# Nanobody variants against a thioredoxin domain-containing protein

The target is a thioredoxin domain-containing protein from Gammaproteobacteria.

Target sequence: MLNEYLFMLMLISAWPAPAEVTNHQVISAVTSEQTQPLSQTDAMIRLKLLNDPLSPVVGAEQPELKIVSFVNYDCIHCKRLDTSLERLLKAYPQIAITYKLISWGPEASTAATRRALSVWIEQPEKFHAFHHALMSDSGMDNGLRIYSALHAAGISLSTYPLNTQNIIEVNKELMRRLHFTGTPTTIIGDSVLTGEVTYEVLEEAVNTALAAAKDEKHLAILTK

Starting nanobody, numbered sequentially: QVQLVESGGALVQPGGSLRLSCAASGFTGEVYSMRWYRQAPGKEREWVAGIYLLLDEISYEDSVEGRFTISRDDARNTVYLQMNSLKPEDTAVYYCAASIQLGDRPPRTYWGQGTQVTVSS

Here is the predicted structure of the unmutated complex.
Amino acid sequence: MLNEYLFMLMLISAWPAPAEVTNHQVISAVTSEQTQPLSQTDAMIRLKLLNDPLSPVVGAEQPELKIVSFVNYDCIHCKRLDTSLERLLKAYPQIAITYKLISWGPEASTAATRRALSVWIEQPEKFHAFHHALMSDSGMDNGLRIYSALHAAGISLSTYPLNTQNIIEVNKELMRRLHFTGTPTTIIGDSVLTGEVTYEVLEEAVNTALAAAKDEKHLAILTK
Amino acid sequence: QVQLVESGGALVQPGGSLRLSCAASGFTGEVYSMRWYRQAPGKEREWVAGIYLLLDEISYEDSVEGRFTISRDDARNTVYLQMNSLKPEDTAVYYCAASIQLGDRPPRTYWGQGTQVTVSS
């Protein structure tokens, strides 16, 4: 009797040995507008990067550019970069940022990330304020930062904790597959920006990606 | 226009049962969660139960667990609250809330108008 457990093991063991594919090749394939089909693996990566309903999004309702930000709330470089990301959102009303929220522990750090995901699922319009409050907290406050951030965001009706650990695990696996080794990691068009970069570096990547997006649109119309 | 309409509130005796309904309509989109809240006179609104579709999770507030059952009719975007063994403490206006993504827009929370439940002799 072949059972579902044995079938699941076959699917896992049948995953091909990774070819030496650079993250740029994968990033370019999944982030651009394309007229040709993606592989099954690349289509899954695109979905989880750009169109995952379980990952919070802030910014334009119909963005011309989707930025992907891998961050965690205990990373000092993530907190510093977030100031520049907030400035981008104000300066470029045509962009949106998808937050792929990460935690490697300890449990207090993971609790903040799980609460932010619960806020997204229950009161998504409150996520941006909650995220901002967590990123603006300068301390490694172990007990009160979540409560303070809920208060700052005007959240009194949210239930916590929801079972959001699987979302974190998917984001960590996505980083592993893309060969991202830490946070912050920011994807803007074809560019992967590792670590804390200046606003000017982010803005240059945004302007390049916006120009490329317009060119791809024009080419897609002309080649139809 | 997203509309959430609660119904089924009534006056019942202690120990009685009620079934509340909340129908979500007027949209094309993905429902993330559907939740029940209640507000007793002079008190803050409090969460009672929720179905969290993106997580495949159902959760209850401690004081209603085992007495209340939340369920959903997927085909009609309707959530129910079966309330058994009702107590005077359950007297409140019951509100439905849903978090819904309309097309490609960011998701938002929508609220119904409420339905009155009164548990008294």
């Amino acid at each position: 009797m072949l059972n579902e457990y044995l079938f699941m093991l076959m699917l896992i063991s049948a995953w091909p040995a990774p070819a030496e594919v650079t993250n740029h090749q994968v990033i370019s394939a999944v982030t651009s507008e394309q007229t040709q089909p993606l592989s099954q693996t690349d289509a899954m990566i695109r979905l989880k990067l750009l169109n995952d309903p379980l990952s919070p999004v802030v910014g334009a309702e119909q963005p011309e550019l989707k930025i992907v930000s891998f961050v965690n709330y205990d990373c000092i470089h993530c907190k510093r970069l977030d100031t520049s990301l907030e400035r981008l959102l104000k300066a470029y009303p045509q962009i949106a940022i998808t937050y792929k929220l990460i935690s490697w522990g300890p449990e207090a750090s993971t609790a903040a990330t799980r609460r932010a995901l619960s806020v997204w699922i229950e009161q998504p319009e409150k996520f941006h304020a909650f995220h901002h409050a967590l990123m603006s907290d300068s301390g490694m406050d172990n007990g009160l930062r979540i409560y303070s951030a809920l208060h700052a965001a005007g959240i009194s009706l949210s239930t916590y904790p929801l079972n959001t650990q699987n979302i974190i695990e998917v984001n960590k696996e996505l980083m592993r597959r893309l060969h991202f080794t830490g946070t912050p990691t920011t994807i803007i068009g074809d560019s992967v920006l590792t670590g804390e970069v200046t606003y000017e570096v982010l803005e240059e990547a945004v302007n390049t990606a916006l120009a490329a997006a317009k060119d791809e649109k024009h080419l897609a119309i002309l080649t139809k | 226009q997203v509309q959430l309409v609660e119904s089924g509130g009534a006056l019942v005796q202690p120990g009685g049962s009620l079934r509340l309904s909340c129908a979500a309509s007027g949209f094309t989109g993905e429902v993330y969660s559907m939740r029940w809240y209640r507000q007793a006179p002079g008190k803050e609104r409090e969460w009672v139960a929720g179905i969290y579709l993106l997580l495949d999770e159902i959760s209850y507030e401690d004081s209603v667990e085992g007495r209340f059952t939340i369920s959903r009719d997927d085909a009609r975007n309707t959530v129910y609250l079966q309330m058994n063994s009702l107590k005077p403490e359950d007297t409140a206006v019951y509100y439905c809330a849903a978090s819904i993504q309309l097309g490609d827009r960011p998701p938002r929370t929508y609220w119904g108008q409420g339905t009155q439940v009164t548990v008294s002799s």

All structures and binding outcomes are computed predictions, untested by experiment.

## 1. E57→R and T109→M

Together, E57→R in CDR2 and T109→M in CDR3 are expected to hurt badly, so the starting design remains the baseline. Binder E57 lies against target L162 and hydrogen-bonds to the N163 backbone, while binder T109 hydrogen-bonds to target E125 and the E122 backbone. The variant cannot be placed reliably. Either reversing the charge or removing threonine's hydroxyl could disrupt these bonds.

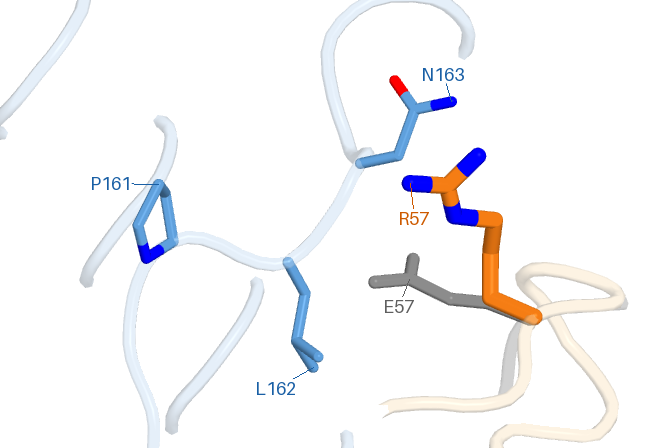
E57→R overlaid on the baseline pose near target P161, L162 and N163, with the old side chain gray, the new one orange and target residues blue. Each close-up shows one of several predicted models, with close polar atoms joined by dashes; some don't hold up in repeat predictions, and the text doesn't count them.

## 2. Y32→F

Y32→F in CDR1 leaves predicted binding about the same and is not kept. Both rings rest on target P53, suggesting that the hydroxyl matters little in this baseline. Phenylalanine also reaches target W120, but binder Y37 and R105 lose their packing against target L157 and E61, respectively.

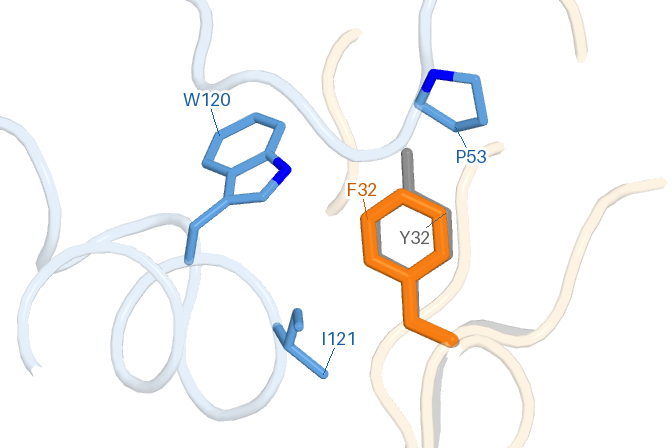
Y32→F beside target P53, W120 and I121.

## 3. Y52→R and P107→G

With Y52→R in CDR2 and P107→G in CDR3, the nanobody is far less likely to bind, by the model. The baseline stands. Its Y52 ring sits against target E122 and L162, and its P107 against target W120 and P124. No dependable pose emerges for the variant. Arginine may suit the leucine surface poorly, while glycine removes a packing ring and probably loosens the loop.

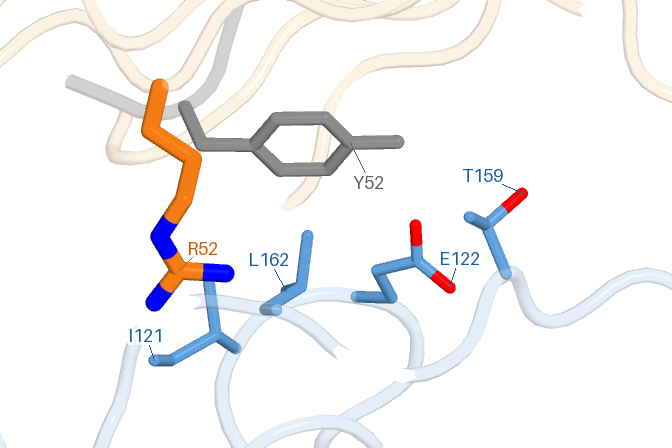
Y52→R overlaid on the baseline pose, with target I121, E122, T159 and L162.

## 4. S99→A and D104→S

The CDR3 pair S99→A and D104→S is expected to help, and both join the baseline. Alanine gives up serine's hydrogen bond to the target E122 backbone but still meets target P124, whose nonpolar ring may favor a methyl group. Binder D104 only grazes target E61, and S104 grazes target E61 and Q62. Removing a negative charge near that glutamate may ease repulsion, though neither mutation is tested alone.

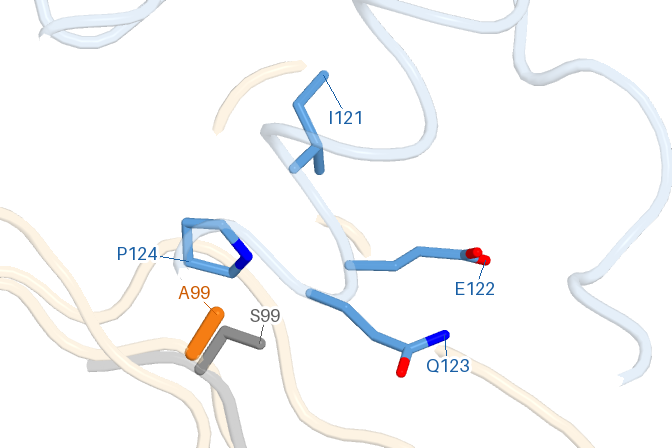
S99→A with target I121, E122, Q123 and P124.

## 5. E30→L

With E30→L in CDR1, the nanobody is predicted to bind more tightly, and the mutation is kept. Glutamate hardly reaches target P53, whereas leucine settles against it. Binder Y32 also gains a hydrogen bond to that proline's backbone. The benefit plausibly comes from covering a nonpolar ring with a nonpolar side chain, aided by the new bond.

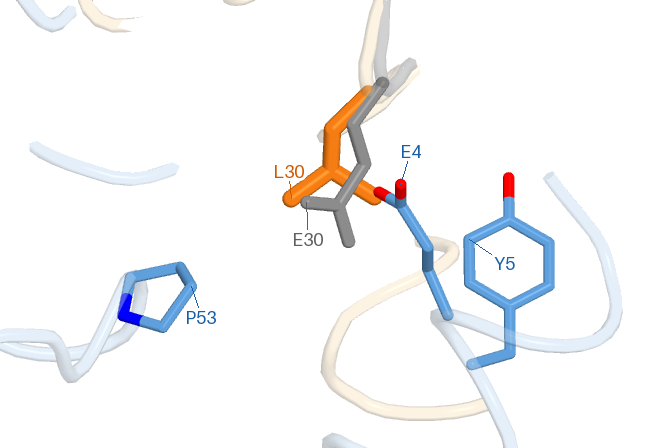
E30→L near target E4, Y5 and P53, with the earlier binder overlaid on the new pose.

## 6. Y52→L and P107→W

Combining Y52→L with P107→W makes predicted binding much weaker, and neither is kept. In the baseline, binder Y52 now hydrogen-bonds to target E122 as well as packing there, which leucine cannot do. Tryptophan may be too bulky for proline's place against target W120 and P124. The variant's placement is uncertain, so both explanations are tentative.

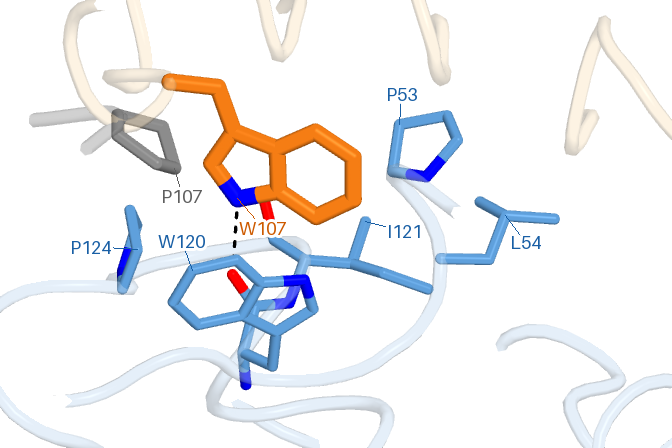
P107→W with target P53, L54, W120, I121 and P124.

## 7. S59→P and P106→K

By the model, S59→P in CDR2 and P106→K in CDR3 make binding more likely. Both carry forward. Binder P59 lies against target Y160, which serine only brushed. Binder K106 preserves the packing on target E61 and adds hydrogen bonds to the target G59 backbone and, through its own backbone, to E61. Unlike proline, lysine has a backbone NH to donate, and its charge may suit the nearby glutamate. These gains apparently outweigh the lost contact between binder W47 and target T159.

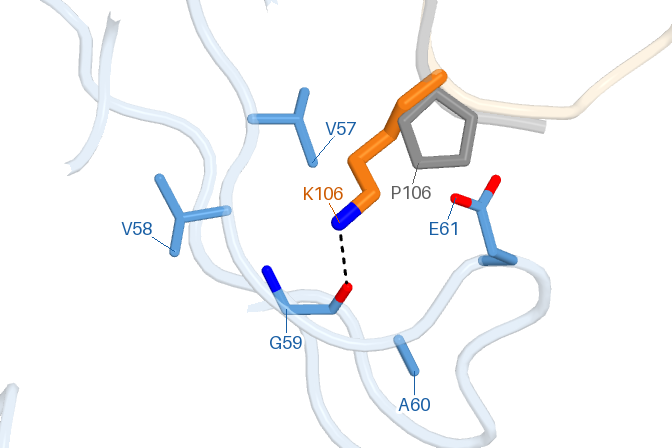
P106→K along target V57, V58, G59, A60 and E61.

## 8. R35→S and Y52→F

R35→S in CDR1, paired with Y52→F, is expected to hurt severely, leaving the baseline unchanged. Binder R35 lies along target E122 and hydrogen-bonds to its backbone, while the short serine makes no lasting contact. Binder F52 packs against target I121, E122 and L162 but lacks tyrosine's hydrogen bond to E122. Binder L55 also loses target I121. A looser hold on E122 is the likely common thread.

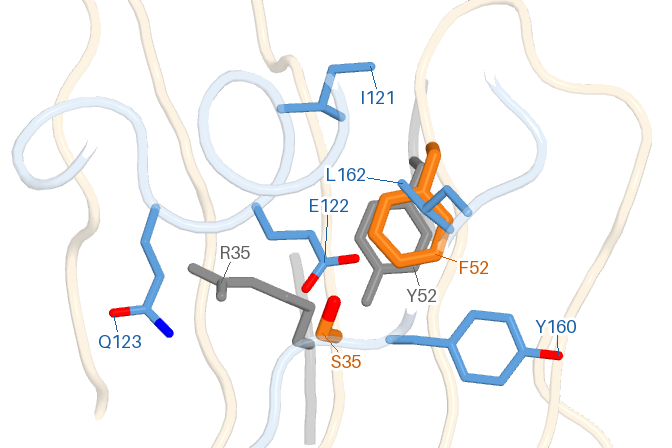
Y52→F and R35→S around target I121, E122, Q123, Y160 and L162.

## 9. E57→Q and P107→I

The variant carrying E57→Q and P107→I is predicted to bind far more weakly and is set aside. Binder E57 contacts target N163 and hydrogen-bonds to its backbone, a bond that neutral glutamine might make less well. Branched isoleucine may fit target W120 and P124 less neatly than proline does. Without a trustworthy pose, the cause stays open.

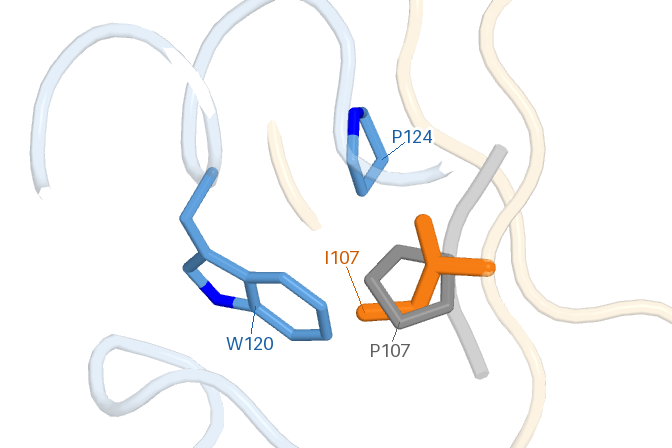
P107→I beside target W120 and P124.

## 10. Y32→S and Y52→R

Y32→S with Y52→R leaves the nanobody much less likely to bind, by the model, so both tyrosines stay. Binder Y32 spans target P53 and W120, and binder Y52 spans target E122 and L162. The variant has no well-defined placement. Serine is probably too small to replace the first ring, and flexible, charged arginine may be a poor substitute for the second.

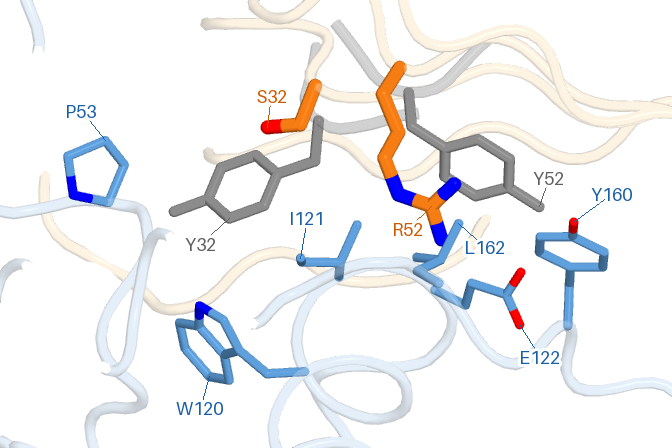
Y52→R and Y32→S overlaid on the baseline pose, with target P53, W120, I121, E122, Y160 and L162.

## 11. R35→S

On its own, R35→S is expected to hurt greatly and is dropped. Without arginine's packing and backbone hydrogen bond at target E122, no convincing pose is found. Serine presumably cannot reach that far. This mutation could therefore account for trial 8, leaving the separate effect of Y52→F unknown.

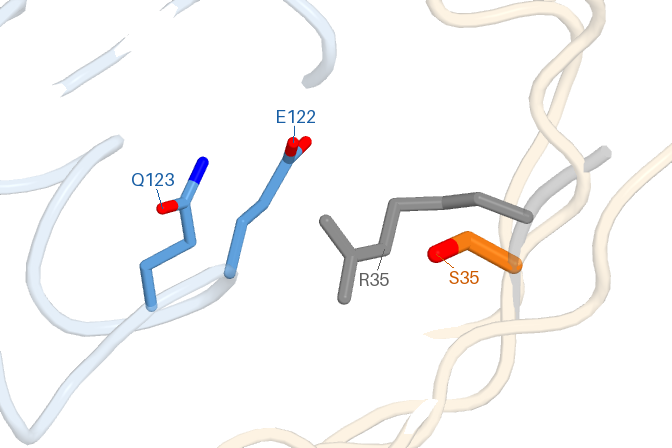
R35→S near target E122 and Q123.

## 12. Y52→M and P107→I

Pairing Y52→M with P107→I sharply weakens predicted binding, and the baseline holds. Methionine offers neither the ring nor the hydroxyl that tyrosine presents to target E122. Isoleucine lacks the backbone constraint of the proline facing target W120 and P124. The pose is unreliable, but hydrophobicity alone seems insufficient at one or both positions.

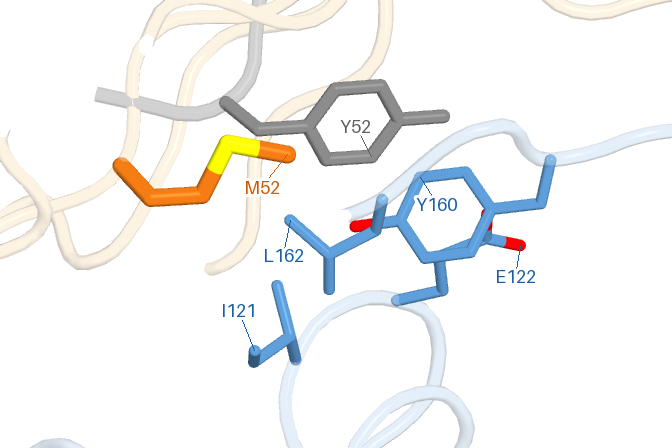
Y52→M with target I121, E122, Y160 and L162.

## 13. L55→W and A99→I

L55→W in CDR2 and A99→I in CDR3 make binding far less likely, by the model, and are not adopted. Binder L55 nestles against target I121 and L162, and binder A99 against target P124. Both replacements are nonpolar but larger, so crowding is plausible, although there is no firm pose to confirm it.

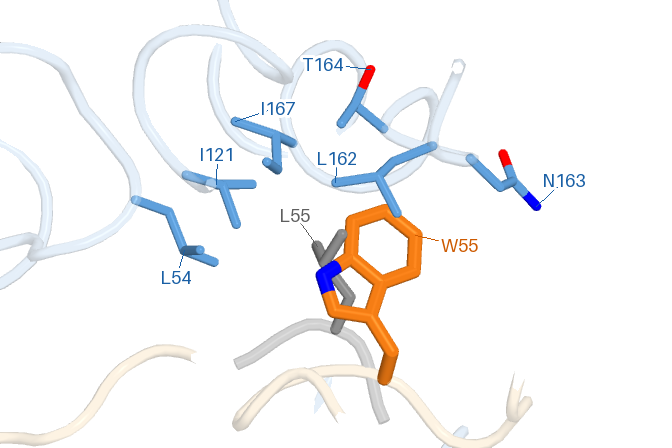
L55→W overlaid on the baseline pose, with target L54, I121, L162, N163, T164 and I167.

## 14. R105→G and K106→P

The CDR3 mutations R105→G and K106→P are expected to hurt, and neither is retained. Proline still rests on target E61 but loses lysine's hydrogen bonds to target G59 and E61. Binder R105 only skims E61, whereas G105 bonds to it backbone to backbone, and binder S104 also gains a bond to that backbone. These additions apparently fail to offset the lost bonds or the removal of positive charge near the glutamate.

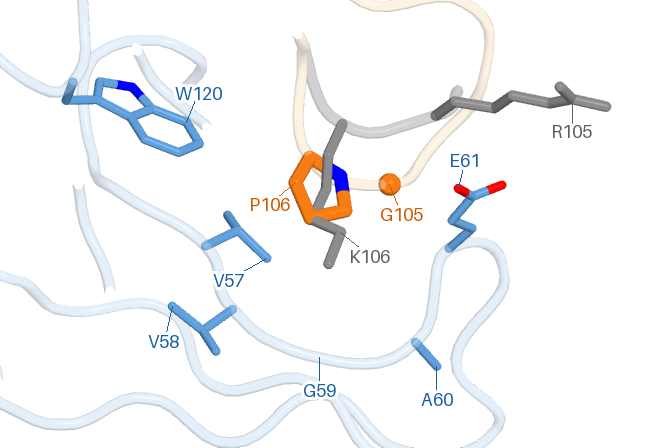
K106→P and R105→G with target V57, V58, G59, A60, E61 and W120.

## The resulting design

The best design is that of trial 7, carrying E30→L, S59→P, S99→A, D104→S and P106→K. It is predicted to bind far more tightly than the start, with a confidently modelled interface.

Final sequence: QVQLVESGGALVQPGGSLRLSCAASGFTGLVYSMRWYRQAPGKEREWVAGIYLLLDEIPYEDSVEGRFTISRDDARNTVYLQMNSLKPEDTAVYYCAAAIQLGSRKPRTYWGQGTQVTVSS

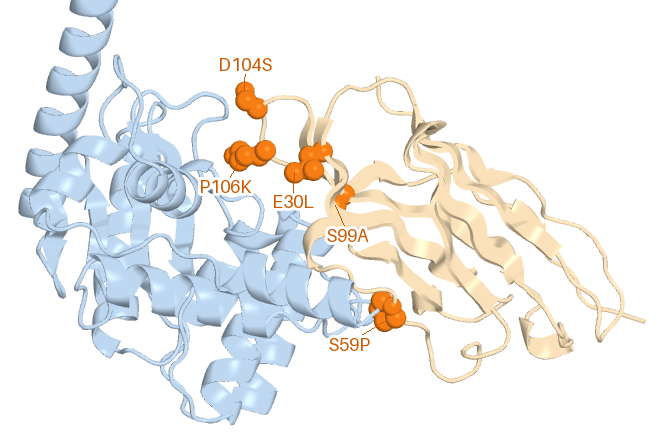
The whole final complex, with the target pale blue, the binder pale orange and side chains that differ from the start as orange spheres.

## What the predictions favor

The predictions favor a binder centered on target W120 to E125. Binder R35, Y52 and T109 all hydrogen-bond to target E122. The long arginine has the clearest support, since the other two are only mutated in pairs. Compact binder residues, A99 and P107, suit target P124.

Around this center, the model favors nonpolar cover: binder L30 and an aromatic ring at 32 on target P53, binder L55 on target I121 and L162, and binder P59 on target Y160. The preferred designs also keep binder E57 bonded to target N163, and place a neutral residue at 104 and a hydrogen-bonding lysine at 106 near target E61.

The predictions argue against shortening binder R35 to serine. With less certainty about individual positions, they also disfavor replacing binder Y52, E57, P107 or T109, enlarging 55 and 99 together, and putting proline at 106.